# Side chains at a nanobody interface with glutamyl-tRNA amidotransferase

The starting design is a nanobody modelled against a largely helical face of a bacterial glutamyl-tRNA amidotransferase, possibly a single domain of it.

Starting nanobody: QLQLVESGGGLVQAGGSMRLSCAASRNVGGYAVGWHRQAPGKQRELVAKITFGPTFYADSVKGRFTISRDNTKNTVYLQMNSLKVEDTAVYYCAARDVVDTEEYWGQGTQVTVSS

Target: MDIKEQVQKDRIAALRAGESERKAVLDYVLGEIQKKEKDPHAKGDFAAAILVAYIKSLREFIDSHGAVHPDTADKYTREIGYLAAYLPQQMTDDEIRASAAEIVEAGETRKGLVMKALKEKHGNALDGRRATTVLDAMGLK

The predicted pose of the binder on its target:
């Protein structure tokens, strides 16, 4: 079952269970996915990309502004919890290192270009912060 | 193509308020939309950003500036309160598609804060 179908199913389950906050977050994400489906220029696996981007924006708020806005930070933390199960399985450090090593062996040694190649190859399975840490440990610049 | 048009800039006295608008040519619900500014002789800096619902503010404007979005009008606003002379800059609206990461910029609007 793809991400959109699972979100649709779980939204109905949340409604039936009276889980109003979980339902609201699934409605929001489903709405954003549906809007992107109607974009004639949209490409790629945009359901996963939307989830990754939304979770990133929630984390950025929590990290940057959460101390001043603790109630909002708590709400966003719960939203991340509701959405985490839909994320693609993330690559481990060893998997990132092995893939980066193949790209370096093929001739690319600049960190930014290796990162671009990793993102093109692995899409939303690549955590950018984790990948940066791995590439730094490999000595790429 | 996504087009962004800023408006609402002008001259204002220190301590005053001003609201900037960024009108998009189509829906930007799946975009990270931000306001950047560039003062004479300085590098362009991010001022505020909204990605879906969550917002971000630069330390220099926290508590004074508010970014908001009206999806029915395809418009993003920057409400600027308690303006200071150092807020004088050209303000640019920028949008980046969260899926394909293409970035679009407006032409900018001048904000001048006089003492």
């Amino acid at each position: 079952m793809d991400i959109k179908e699972q979100v649709q199913k779980d939204r109905i389950a949340a409604l039936r269970a009276g889980e109003s906050e979980r339902k609201a977050v699934l409605d929001y994400v489903l709405g954003e996915i549906q809007k992107k489906e109607k974009d004639p220029h949209a490409k790629g696996d945009f359901a996963a990309a939307i989830l990754v981007a939304y979770i990133k924006s929630l984390r950025e708020f929590i990290d940057s502004h959460g101390a001043v806005h603790p109630d909002t930070a708590d709400k966003y933390t719960r939203e991340i919890g509701y959405l985490a199960a839909y994320l693609p399985q993330q690559m481990t450090d060893d998997e990132i290192r092995a893939s980066a090593a193949e790209i370096v062996e093929a001739g690319e040694t600049r960190k930014g270009l290796v990162m671009k190649a990793l993102k093109e190859k692995h899409g939303n399975a690549l955590d950018g912060r984790r990948a940066t840490t791995v590439l730094d440990a490999m000595g790429l610049k | 193509q996504l087009q962004l048009v800023e408006s609402g800039g002008g001259l204002v006295q220190a301590g005053g308020s001003m609201r900037l608008s960024c009108a998009a040519s189509r829906n930007v619900g799946g975009y990270a939309v931000g306001w950047h500014r560039q003062a004479p002789g300085k590098q362009r800096e991010l001022v505020a950003k909204i990605t879906f619902g969550p917002t971000f503010y630069a330390d220099s404007v926290k508590g004074r500036f508010t970014i908001s979005r009206d999806n029915t009008k395809n418009t993003v606003y920057l409400q600027m309160n308690s303006l200071k002379v150092e807020d004088t800059a050209v303000y640019y609206c920028a949008a980046r598609d969260v899926v394909d990461t293409e970035e679009y910029w407006g032409q900018g609007t001048q904000v001048t804060v006089s003492s």

Numbering runs sequentially along each chain, without an antibody scheme. In the binder's CDR2, Phe52 and Pro54 rest on a tyrosine-rich patch, while Lys49 pairs with target Glu60. CDR3 adds a salt bridge from Asp97 and nonpolar contacts from Val98 and Val99. All structures and binding outcomes here are predictions from modelled interfaces, not measurements.

Each candidate makes replacements in the template, the best nanobody so far.

## 1. Phe56 to His, Asp97 to Gln

Phe56 lies against target Ser64, and Asp97 pairs with target Lys36 near the like-charged Asp39. What does replacing both do?

Predicted affinity is lower, so the template stays. No reliable pose emerges. Losing the salt bridge may outweigh any relief from repulsion, though histidine could also be responsible.

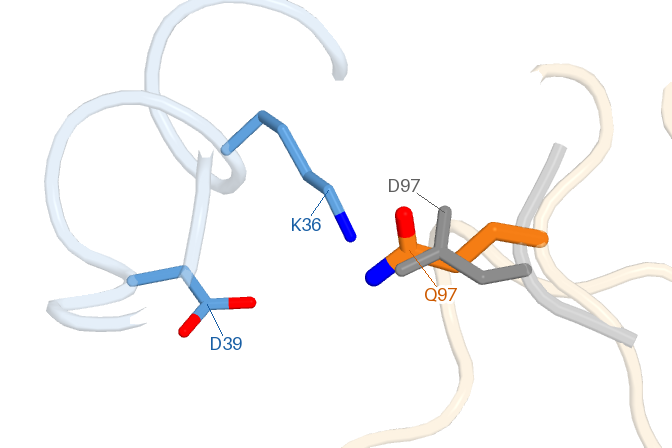
Asp97 to Gln, overlaid on the template pose near target Lys36 and Asp39, with the old side chain gray, the new orange and target residues blue. These views use one predicted model apiece and draw its polar contacts as dashes; the description keeps to bonds found in a majority of the models.

## 2. Phe56 to Pro, Val98 to Ile

Phe56 touches target Ser64, and Val98 touches target Ala53. How do proline and isoleucine compare?

They give far lower predicted affinity and no dependable pose. Proline restricts the backbone and may distort CDR2, but its effect is not isolated.

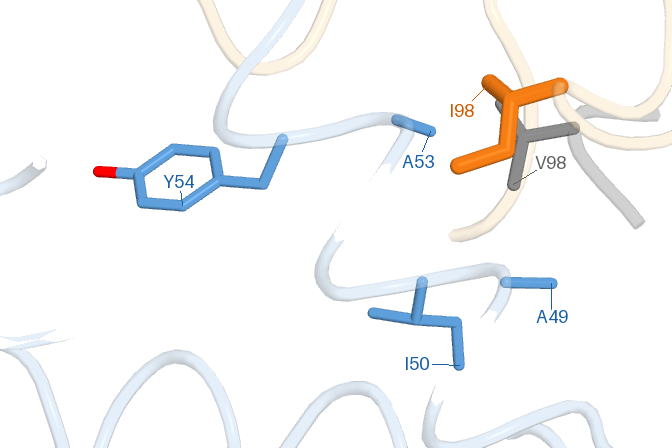
Val98 to Ile, overlaid near target Ile50 and Ala53.

## 3. Phe52 to Trp

Phe52 nestles among target Tyr28, Glu32, Ile50, Ala53 and Tyr54. Does a larger ring suit this spot?

Predicted affinity drops, and the binder's placement becomes uncertain. The site probably fits phenylalanine too closely to admit an indole.

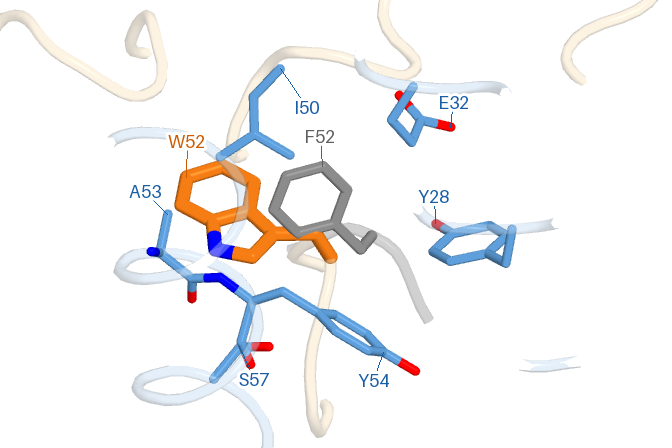
Phe52 to Trp, overlaid near target Tyr28, Ile50 and Tyr54.

## 4. Pro54 to Val, Val99 to Ile

Pro54 meets target Tyr54, Ser57, Leu58 and Tyr76, while Val99 meets target Lys36, Phe46 and Ala49. What follows from two nonpolar replacements?

The result is lower predicted affinity, without a trustworthy pose. Proline's rigidity may be missed, or isoleucine may fit poorly.

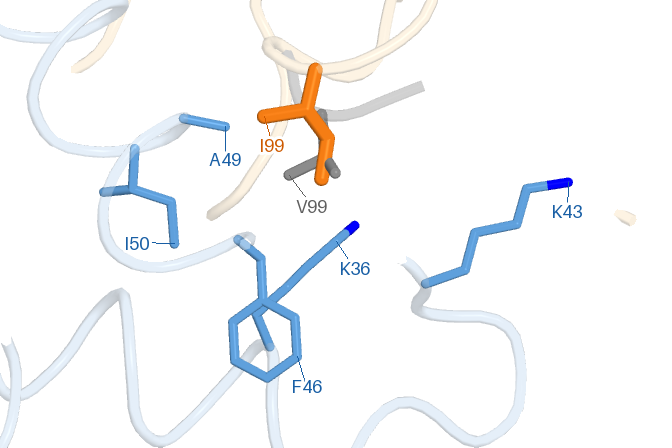
Val99 to Ile, overlaid near target Lys36, Phe46 and Ala49.

## 5. Gly53 to Arg

Gly53 in CDR2 only grazes target Tyr28 and Tyr76. What happens with a long, positive side chain here?

Predicted affinity is far higher, and this candidate becomes the template. Arg53 lies against target Tyr28, hydrogen-bonds to target Tyr54 and forms a salt bridge with target Glu79. These contacts, beyond glycine's reach, apparently outweigh repulsion from nearby target Lys75.

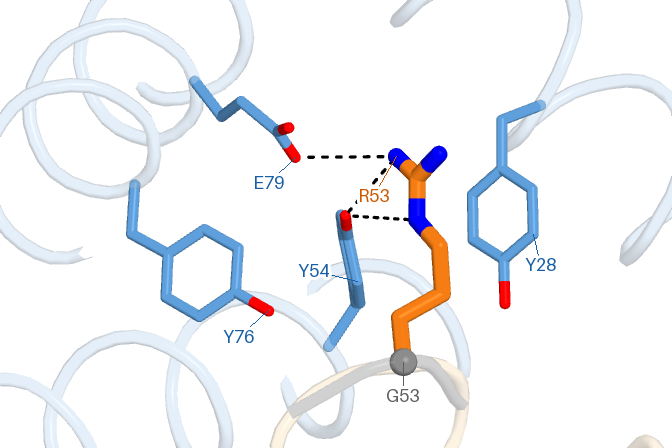
Gly53 to Arg among target Tyr28, Tyr54, Tyr76 and Glu79.

## 6. Arg53 to Leu, Pro54 to Asn

Arg53 engages target Tyr28, Tyr54 and Glu79, and Pro54 rests on the neighboring patch around target Leu58. How does this pair of replacements fare?

Predicted affinity falls sharply. The binder adopts a different pose, with Leu53 against target Gly81 and Tyr82 and Asn54 lacking a steady partner. Removing the charge and the ring together probably unseats CDR2.

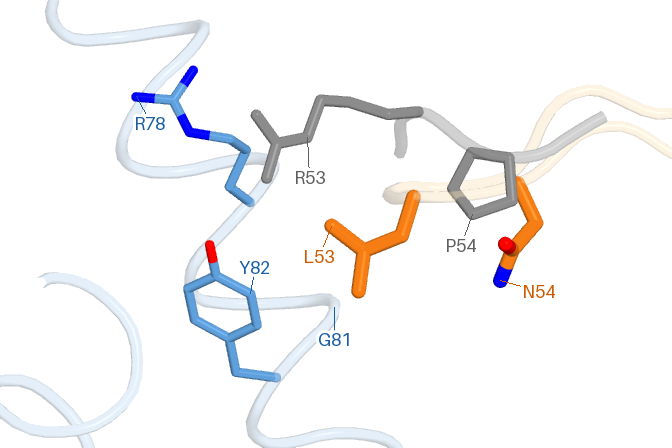
Arg53 to Leu and Pro54 to Asn near target Gly81 and Tyr82, with the template laid onto the new pose.

## 7. Val98 to Leu, Thr101 to Gly

In CDR3, Val98 contacts target Ala53, while Thr101 has no consistent partner. What comes of enlarging one and trimming the other?

Higher predicted affinity makes this the new template. Leu98 still contacts target Ala53, and Gly101 remains unengaged. Elsewhere, binder Arg26 gains a salt bridge to target Asp39, Pro54 trades target Tyr54 for Phe61, Phe56 trades target Ser64 for Glu60, and Tyr57 stops packing against target His65. A small resettling of the interface may explain the gain, which cannot be assigned to either replacement.

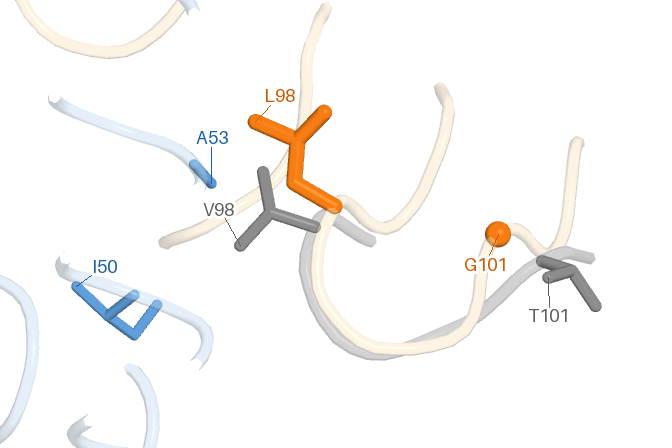
Val98 to Leu and Thr101 to Gly, with target Ile50 and Ala53.

## 8. Lys49 to Asn

Lys49 forms a salt bridge with target Glu60. Can a neutral amide take its place?

Predicted affinity is far lower, and no convincing pose is found. Asparagine has neither lysine's charge nor its reach, suggesting that the bridge is an anchor.

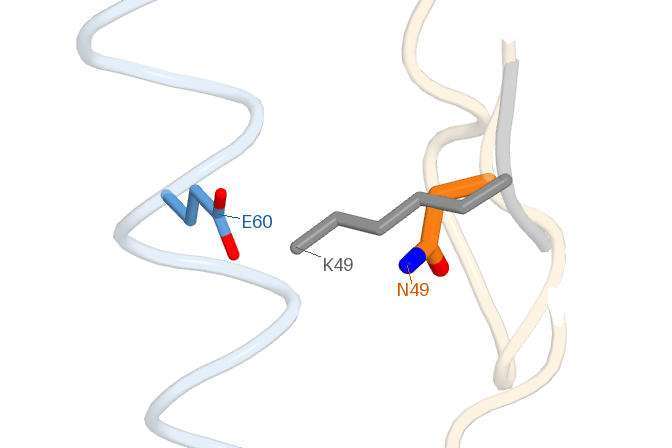
Lys49 to Asn, overlaid near target Glu60.

## 9. Tyr31 to Asn, Phe56 to Ile

Tyr31 in CDR1 brushes target Lys36 and Asp39, and Phe56 now lies against target Glu60, Phe61 and His65. What if both rings go?

The candidate has much lower predicted affinity and an unresolved placement. Isoleucine may poorly imitate the flat ring of Phe56, or Tyr31 may support its own loop.

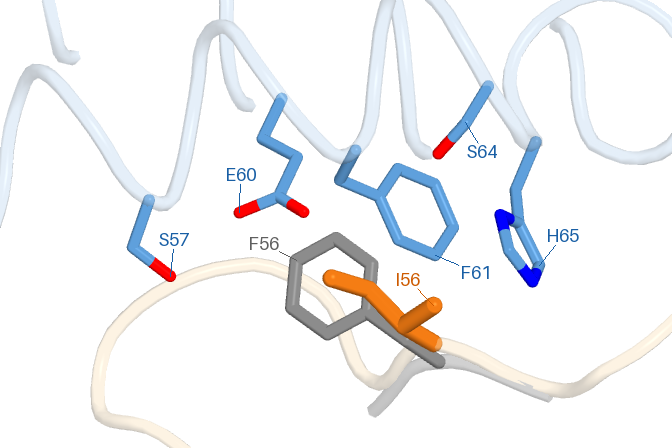
Phe56 to Ile, overlaid near target Glu60, Phe61 and His65.

## 10. Arg53 to Leu, Phe56 to Ile

Arg53 bridges to target Glu79, and Phe56 adjoins target Phe61 and His65. How do aliphatic side chains serve at these sites?

Predicted affinity ends up far below the template's, with no firm pose. Hydrophobicity alone seemingly cannot replace the combined polar and aromatic contacts.

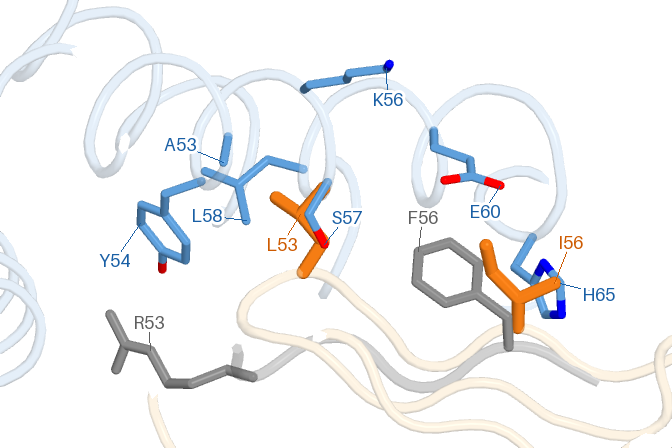
Arg53 to Leu and Phe56 to Ile, overlaid near target Tyr54, Glu60 and His65.

## 11. Phe52 to Trp, Thr55 to Ser

Phe52 occupies its site by target Tyr28 and Ile50, while Thr55 skims target Phe61 and His65. What does this combination yield?

It yields far lower predicted affinity and no reliable pose. Tryptophan, unfavorable alone in candidate 3, is the likelier cause, though serine may contribute.

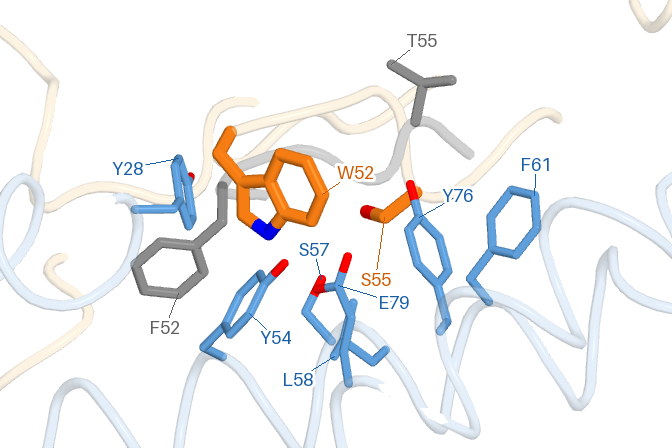
Phe52 to Trp and Thr55 to Ser, overlaid near target Tyr28, Tyr54 and Phe61.

## 12. Arg53 to Met, Pro54 to Ala

Arg53 bonds with target Tyr54 and Glu79, and Pro54 touches target Ser57, Leu58, Phe61 and Tyr76. Are methionine and alanine suitable here?

Predicted affinity declines steeply, leaving the pose uncertain. Methionine is long but cannot form a salt bridge, and alanine offers less surface and rigidity than proline. Either loss could matter.

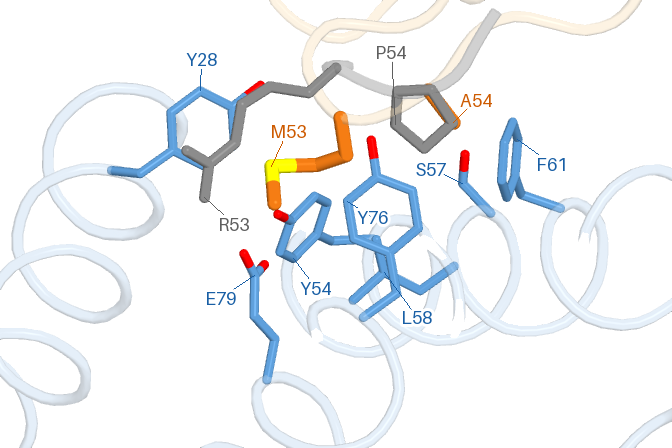
Arg53 to Met and Pro54 to Ala, overlaid near target Tyr54, Tyr76 and Glu79.

## 13. Gly29 to Trp, Asp97 to Trp

Gly29 in CDR1 just reaches target Lys36, the salt-bridge partner of Asp97. What do two tryptophans bring?

They bring much lower predicted affinity and no settled placement. Crowding, the lost charge pair or both may be responsible.

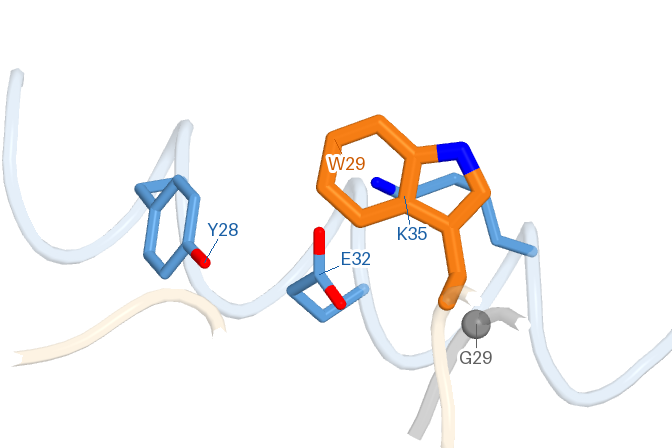
Gly29 to Trp, overlaid near target Tyr28, Glu32 and Lys35.

## 14. Gly29 to Gln, Lys49 to Asn

Gly29 grazes target Lys36, and Lys49 pairs with target Glu60. How do two amides perform?

Predicted affinity is far lower, with no dependable pose. Asn49 alone causes a large drop in candidate 8, so little can be inferred about Gln29.

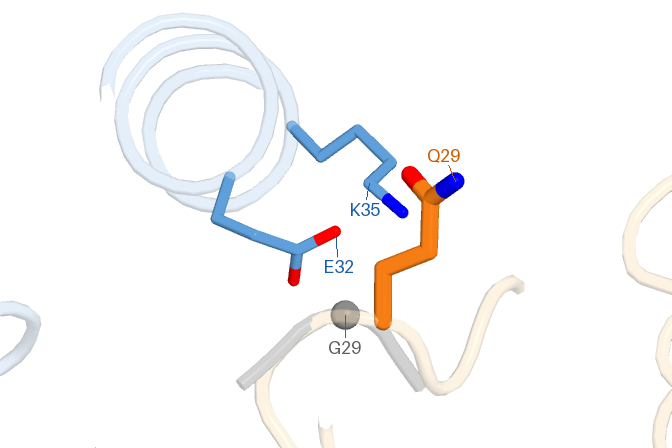
Gly29 to Gln, overlaid near target Glu32 and Lys35.

## 15. Tyr57 to Ser, Val99 to Leu

Tyr57 makes a backbone hydrogen bond to target His65, and Val99 contacts target Lys36, Phe46, Ala49 and Ile50. What is the effect of replacing them?

Predicted affinity is essentially unchanged, and the template is kept. Binder Ser57 retains the hydrogen bond, plausibly because it needs no particular side chain. Leu99 keeps valine's partners except target Ile50, suggesting some tolerance in shape.

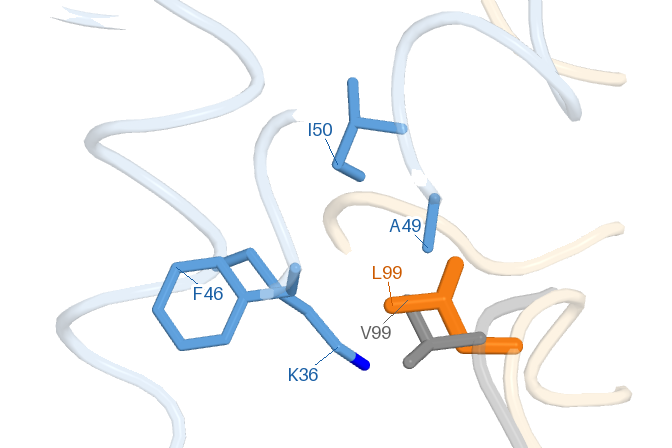
Val99 to Leu beside target Lys36, Phe46, Ala49 and Ile50.

## 16. Gly30 to Ser, Thr51 to Val

Gly30 in CDR1 lightly touches target Glu32 and Ile50. Thr51 in CDR2 rests against target Ser57 and makes a backbone hydrogen bond to it. Where do serine and valine lead?

Predicted affinity rises, and both replacements enter the template. Ser30 sits against target Ile50, while Val51 preserves both interactions with target Ser57. Serine may fill a small gap while valine keeps threonine's branched shape, but their contributions are not separated.

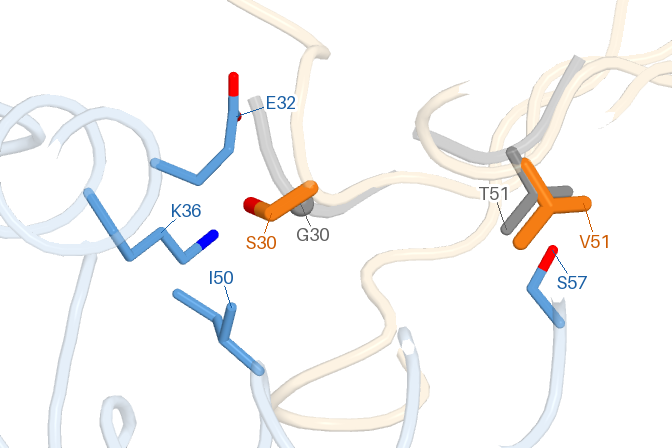
Gly30 to Ser and Thr51 to Val, with target Glu32, Ile50 and Ser57.

## 17. Gly29 to Tyr, Phe56 to Pro

Gly29 now brushes target Glu32, and Phe56 contacts target Glu60, Phe61 and His65. What results from tyrosine and proline?

Far lower predicted affinity leaves the template in place, and no credible pose appears. As in candidate 2, proline may disrupt CDR2, although tyrosine could also crowd CDR1.

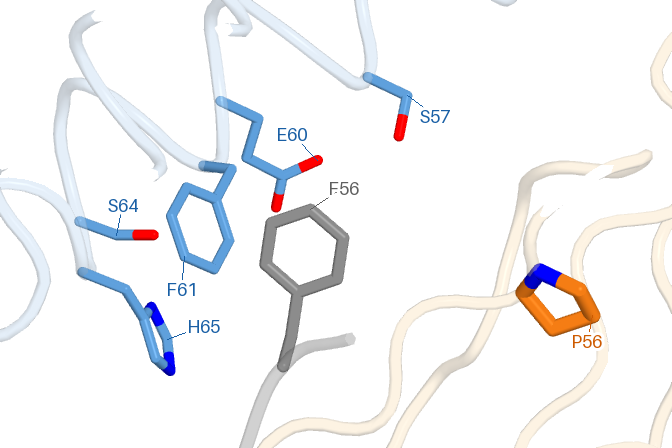
Phe56 to Pro, overlaid near target Glu60, Phe61 and His65.

## What this target wants

Candidate 16 is the best overall, with far higher predicted affinity than the start and a confidently modelled interface. It carries Gly30 to Ser, Thr51 to Val, Gly53 to Arg, Val98 to Leu and Thr101 to Gly.

Final nanobody: QLQLVESGGGLVQAGGSMRLSCAASRNVGSYAVGWHRQAPGKQRELVAKIVFRPTFYADSVKGRFTISRDNTKNTVYLQMNSLKVEDTAVYYCAARDLVDGEEYWGQGTQVTVSS

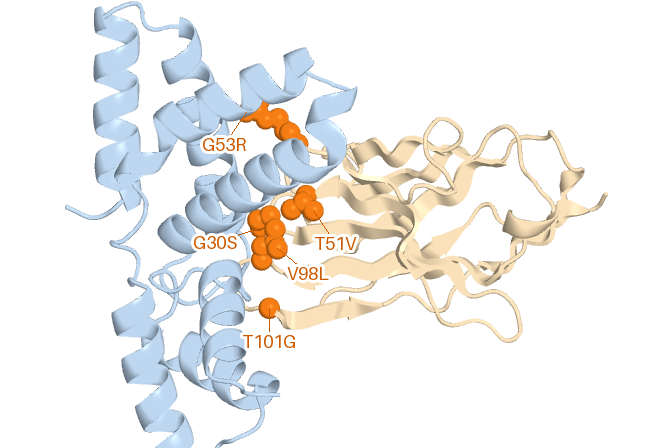
The final complex, with the target pale blue, the binder pale orange and side chains that differ from the start as orange spheres.

The predictions favor an interface carried by CDR2. Single replacements give the clearest evidence: long, positive side chains at binder positions 49 and 53 to reach target Glu60 and Glu79, and phenylalanine over tryptophan at 52. Paired replacements suggest, less firmly, keeping the rigid Pro54, the aromatic Phe56 and the acidic Asp97, which faces target Lys36.

Around this core, the models favor binder Ser30 with Val51, and Leu98 with Gly101, and they tolerate serine at 57 with leucine at 99. They disfavor removing the charge pairs or enlarging Phe52. Proline or isoleucine at 56 and bulk at 29 also look best avoided, though these appear only alongside other replacements.